# Designing a minibinder against glutathione S-transferase

The target was a glutathione S-transferase from Alphaproteobacteria.

Target sequence: MTLKLYHCPRTRSIRVYWALEELGLDYEIEPVPFDRAWFRSPEWRALSPVGKVPVFFDGEERLIESVAVIHYLAEKYAEGKLARRPTDSDYGQFLQWLHFGEAGVGPYVTMLIAQTRLLPPEQRLEPMKQWAIAETKNCCAFIEQSLEGKQFILGDEFSLADISLGYALYLVKISGEAQNILGPRTQEYFARLAARPAWKKASAA

Starting binder sequence: SRRRRGVMTPDDRKLDAYVDSLLARGNLTFKEYMNLVFDFAEAEGIRLSMDDVLWAMADWADATGDTKPLDIYSFLR

All structures and effects on binding described here are computed predictions, and none was tested by experiment.

## 1. F38L

F38, in the binder's second helix, lay against target residues P127, M128 and W131. Mutating it to leucine was predicted to impair binding, so the starting design remained the reference. The variant could not be placed reliably on the target. Leucine is hydrophobic too, but its shorter, branched side chain may have filled this patch poorly.

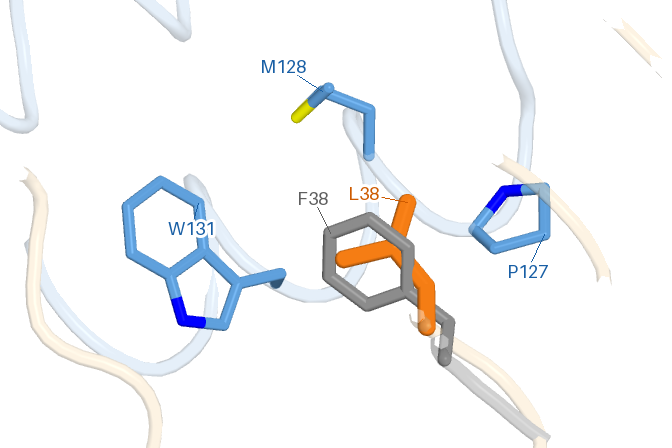
F38L beside target P127, M128 and W131, with the old side chain in gray, the new one in orange and target residues in blue. Only one of the repeated predictions is pictured each time, with dashes for its possible hydrogen bonds; the text follows the consensus of the predictions, so the two can differ.

## 2. D59S

D59, in the binder's third helix, had no consistent contact with the target. With serine there, predicted affinity increased, and the variant became the reference. S59 made no lasting contact either, although binder R77 gained a backbone hydrogen bond to target R12. Any benefit was probably indirect, and the contacts did not reveal its cause.

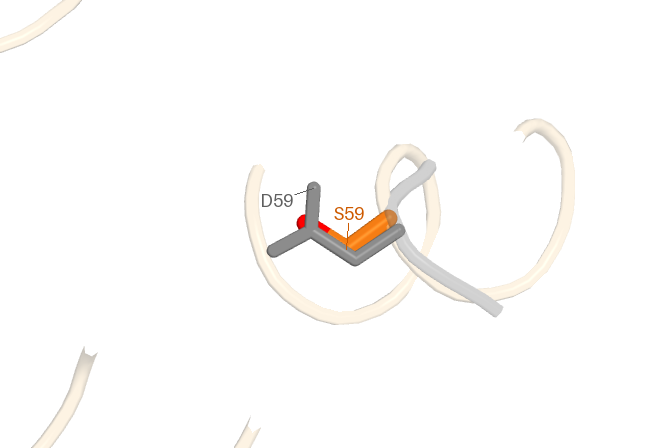
D59S, with no target residue near enough to be drawn.

## 3. M34Q

Binder M34, in the second helix, rested on target L125. Substituting glutamine was expected to reduce affinity, and the mutation was dropped. No dependable binding pose emerged. Glutamine is about as long as methionine, so the likely problem was its polar amide, a poor partner for leucine.

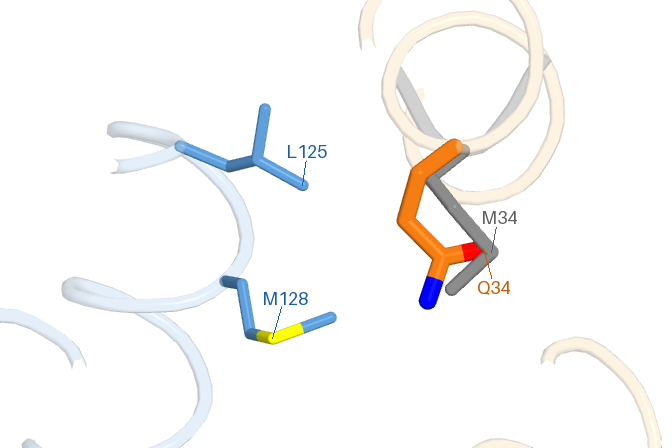
M34Q near target L125 and M128.

## 4. F30S and N35D

This variant changed two residues of the binder's second helix: F30, which grazed target L125, and N35, which lay against target P127. The predicted effect was strongly negative, and neither mutation was kept. The modeled pose was uncertain. Losing the aromatic ring may have weakened the binder's own packing, or the new charge may have been unwelcome beside proline, but the two effects could not be separated.

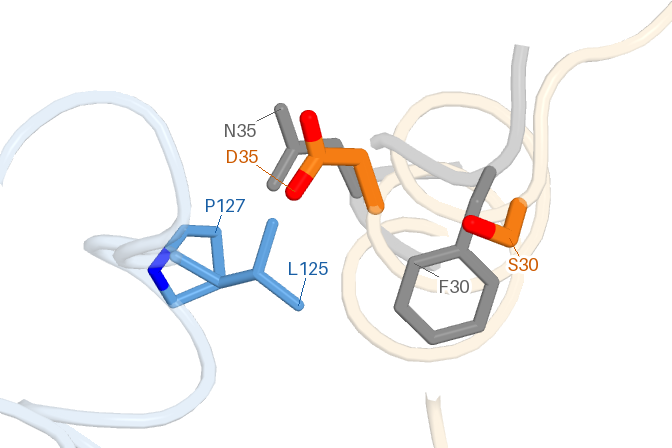
F30S and N35D with target L125 and P127.

## 5. R47N

R47, in the loop after the binder's second helix, formed a salt bridge with target E135. The asparagine variant was inferior by the score and was set aside. N47 found no stable partner on the target. Being short and neutral, it presumably could replace neither the reach nor the charge of arginine.

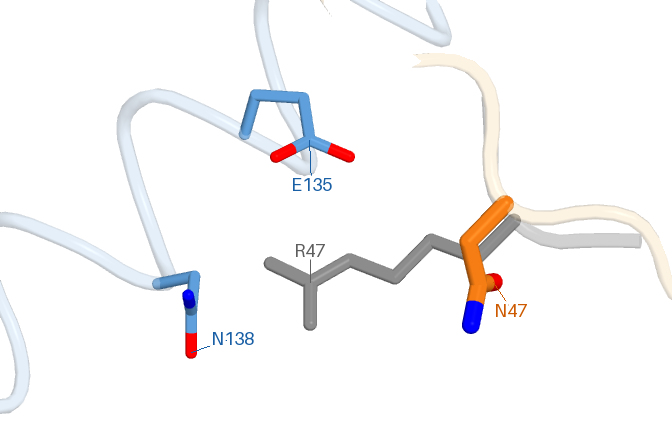
R47N near target E135 and N138.

## 6. D39Y

Binder D39, in the second helix, made no persistent contact with the target. Tyrosine in its place was predicted to improve binding greatly, and this variant, which also carried D59S, became the reference. Y39 packed against target P127, while binder I72 loosened its contact with target L119. Aromatic rings stack well on proline, so the mutation probably extended the nonpolar patch already formed by neighboring F38.

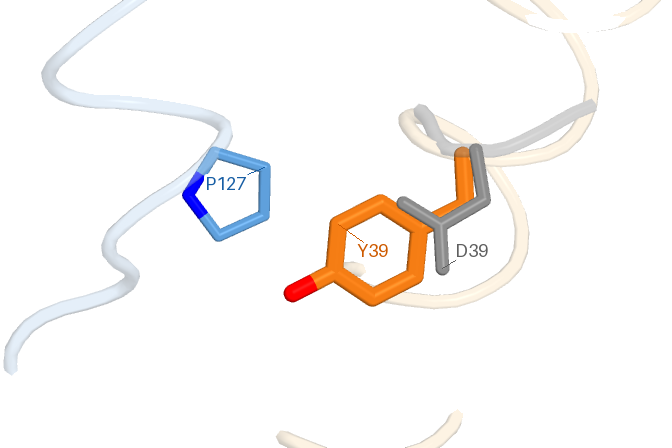
D39Y next to target P127.

## 7. F75L

F75, in the binder's fourth helix, packed against target R36 and F39. Predicted affinity decreased when it became leucine, and phenylalanine was retained. L75 only brushed target K52, and the backbone hydrogen bond from binder R77 to target R12 disappeared. A flat ring can pair with both arginine and another aromatic ring, which leucine apparently could not imitate.

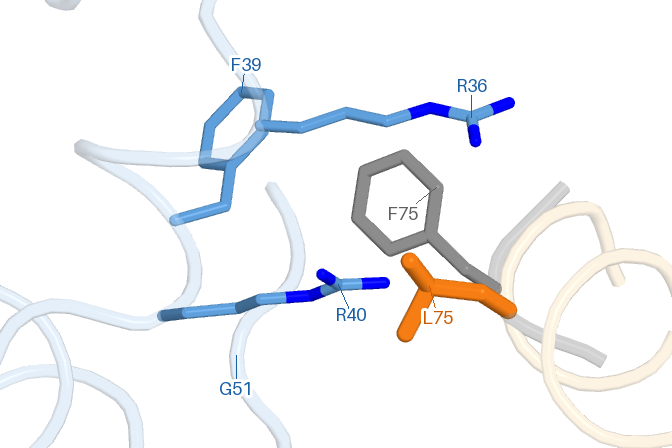
F75L among target R36, F39, R40 and G51.

## 8. F38Y

This mutation added a hydroxyl to binder F38, whose ring contacted target P127, M128 and W131. It was expected to reduce affinity sharply and was not adopted. The complex could not be modeled with confidence. The hydroxyl may have crowded the patch or been buried without a hydrogen-bond partner. Together with F38L, this suggested a site sensitive to both shape and polarity.

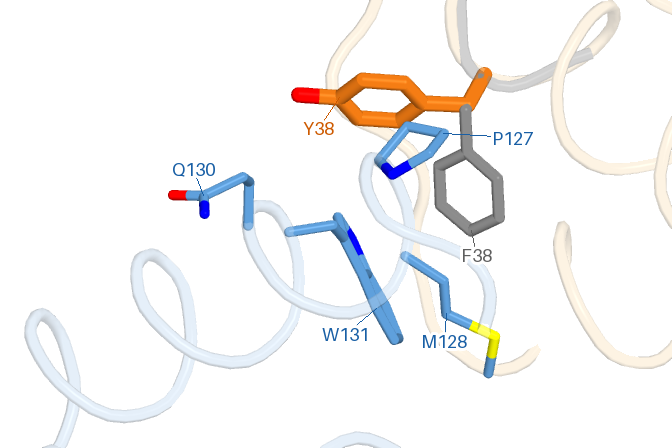
F38Y laid onto the reference's pose, with target P127, M128, Q130 and W131.

## 9. I72W

In the reference, I72 of the binder's fourth helix only lightly touched target R36 and L119. The predicted effect of tryptophan was negative, so the reference stood.

W72 packed against target R36, L119 and P120 and hydrogen-bonded to Q123. Binder S74 and L76 gained backbone hydrogen bonds to target K52 and R12, respectively. However, binder Y73 lost its hydrogen bond to target Q115 and its packing with L119 and M128, and binder R77 approached the like-charged target K52. The bulky ring seemed to win its contacts at its neighbor's expense.

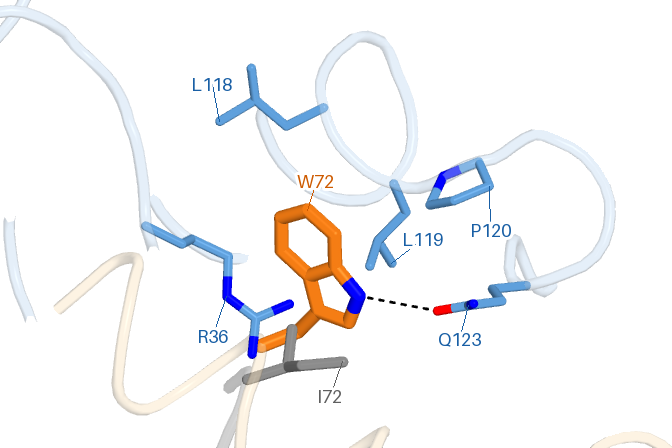
I72W with target R36, L118, L119, P120 and Q123.

## 10. S49Y

S49, in the loop before the binder's third helix, made glancing contact with target W131. Tyrosine here was predicted to impair binding and was not carried forward. Y49 merely skimmed target Y108 and W131. The ring evidently found little to pack against, though the contacts did not explain the decline.

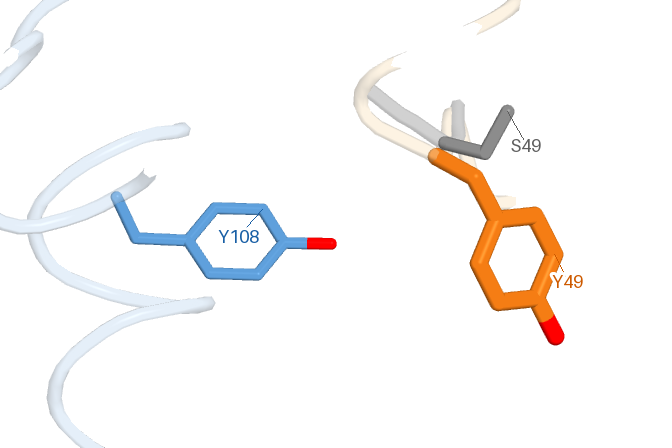
S49Y near target Y108.

## 11. I72N

Binder I72, loosely touching target R36 and L119, was next changed to asparagine. Predicted affinity decreased substantially, and isoleucine stayed.

N72 hydrogen-bonded to target Q123. Binder F75 shifted from target F39 to T110 and A114, and binder L76 picked up target M111 as binder M50 lost it. The bond between binder R77 and target R12 also vanished. A polar side chain may have pulled this helix out of its preferred seating.

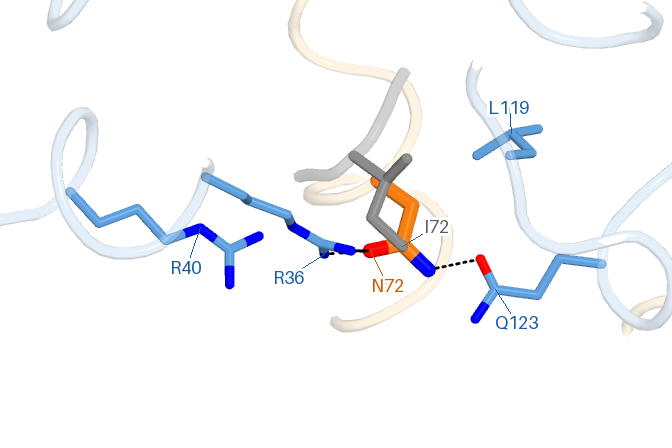
I72N with target R36, R40, L119 and Q123.

## 12. D71S

D71, in the binder's fourth helix, had marginal contact with target R40. The serine variant was about equal by the score, leaving the reference in place. S71 formed a hydrogen bond to R40, which perhaps just offset the loss of a negative charge near the target's arginines.

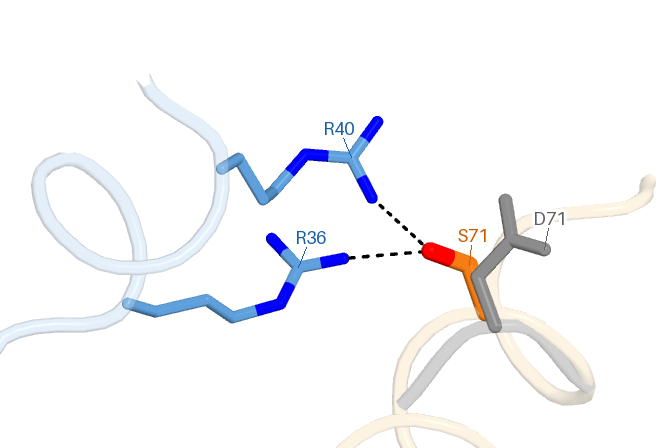
D71S beside target R36 and R40.

## 13. T29S and I72L

Binder T29, in the loop before the second helix, had no regular target contact, while binder I72 sat lightly against target R36 and L119. Changing both was expected to enhance affinity, and the pair joined D39Y and D59S in a new reference.

S29 remained off the interface. L72 packed more fully against R36 and L119, although binder Y73 gave up its contact with L119. Leucine's different branching plausibly fitted better while keeping the position nonpolar and modest in size, but neither mutation was tested alone.

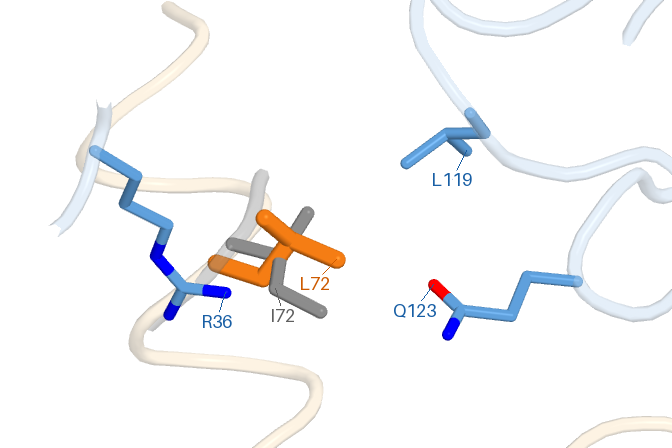
I72L with target R36, L119 and Q123.

## 14. K31E and M34F

K31 and M34, in the binder's second helix, both leaned on target L125. Together, glutamate and phenylalanine were predicted to impair binding severely, and both were discarded. No trustworthy pose was obtained. The reversed charge might have been repelled by nearby target E122, or the rigid ring might have fitted poorly where methionine could flex. Neither could be blamed individually.

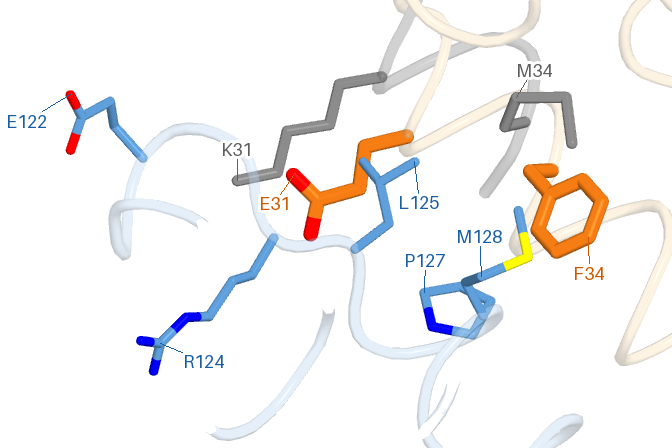
K31E and M34F near target E122, R124, L125, P127 and M128.

## 15. L72R

Binder L72, packed against target R36 and L119, was replaced with arginine. The variant was inferior by the score, so leucine remained.

R72 kept L119, left R36, and both packed against and hydrogen-bonded to target Q123. Binder Y73 regained L119, but the changes otherwise resembled I72N: binder F75 moved from target F39 to T110 and A114, binder M50 lost target M111, and binder R77 lost its bond to target R12. Repulsion from R36 may have contributed. More generally, every substitution here that bonded to Q123 appeared to disturb more valuable contacts.

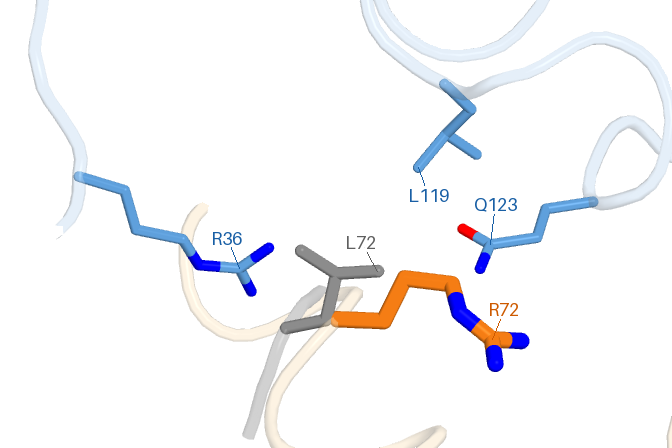
L72R with target R36, L119 and Q123.

## 16. Y73F

Y73, in the binder's fourth helix, packed against target M111 and M128 and hydrogen-bonded to Q115. Removing its hydroxyl had a strongly negative predicted effect, and tyrosine was kept. F73 retained only the contact with M111. The bond to Q115 probably both contributed directly and held the ring against M128.

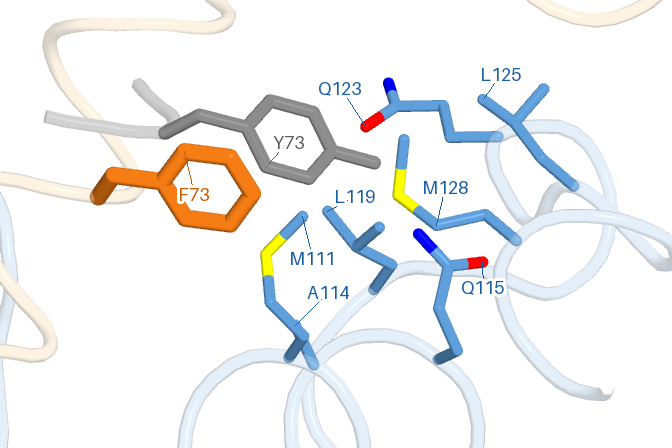
Y73F among target M111, A114, Q115, L119, Q123, L125 and M128.

## 17. F38M

Binder F38, seated on target P127, M128 and W131, was changed to methionine. Predicted affinity was essentially unchanged, and the reference kept phenylalanine.

M38 preserved the same contacts. Elsewhere, binder V53 replaced M57 against target M128, and binder D71 formed salt bridges with target R36 and R40, while binder M50 lost target M111 and binder L72 lost R36. Flexible, nonpolar methionine could apparently adapt to a space that suited neither leucine nor tyrosine.

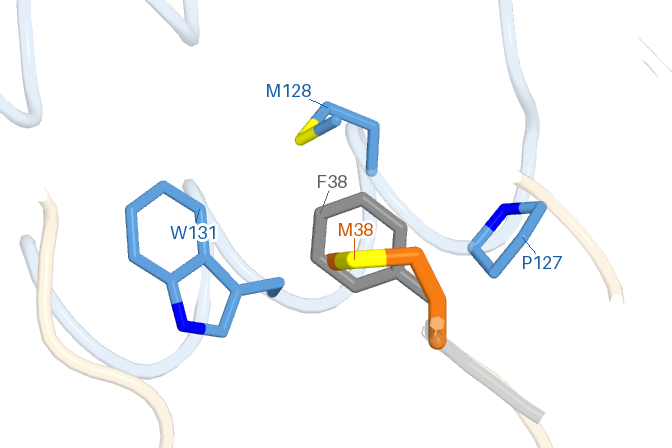
F38M against target P127, M128 and W131.

## The resulting design

The best design was variant 13, carrying T29S, D39Y, D59S and I72L. It was predicted to bind far better than the starting design, with a confidently modeled interface.

Final binder sequence: SRRRRGVMTPDDRKLDAYVDSLLARGNLSFKEYMNLVFYFAEAEGIRLSMDDVLWAMASWADATGDTKPLDLYSFLR

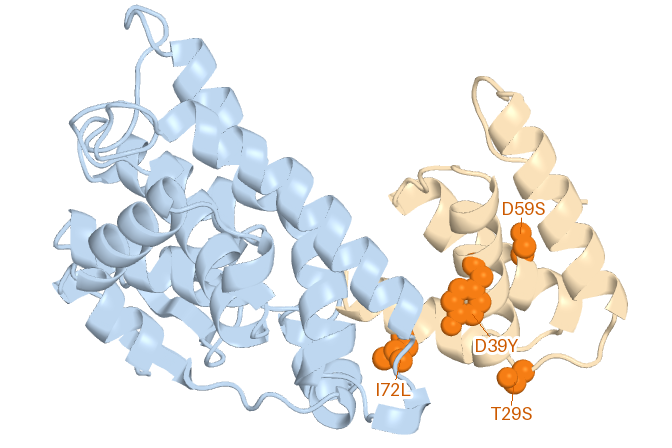
The final complex, with the target in pale blue, the binder in pale orange and the side chains that differ from the start as orange spheres.

## What the predictions favor

The predictions favored nonpolar coverage of target L125, P127, M128 and W131. This meant phenylalanine or methionine at binder position 38, tyrosine at 39, and methionine rather than glutamine at 34. Binder K31, N35, M50, V53 and M57 also packed against this face, and L48 made a backbone hydrogen bond to target W131, though none of these was varied alone.

In the binder's fourth helix, the models preferred a medium-sized aliphatic residue at 72 against target R36 and L119, and phenylalanine at 75 against target F39. The polar interactions that seemed most worth keeping joined binder Y73 to target Q115 and binder R47 to target E135. Serine was favored over aspartate at binder position 59, for unclear reasons.

The predictions argued against leucine or tyrosine at binder position 38, leucine at 75, tyrosine at 49, and bulky, polar or positively charged residues at 72. Above all, they disfavored adding a new contact at the cost of established packing and hydrogen bonds nearby.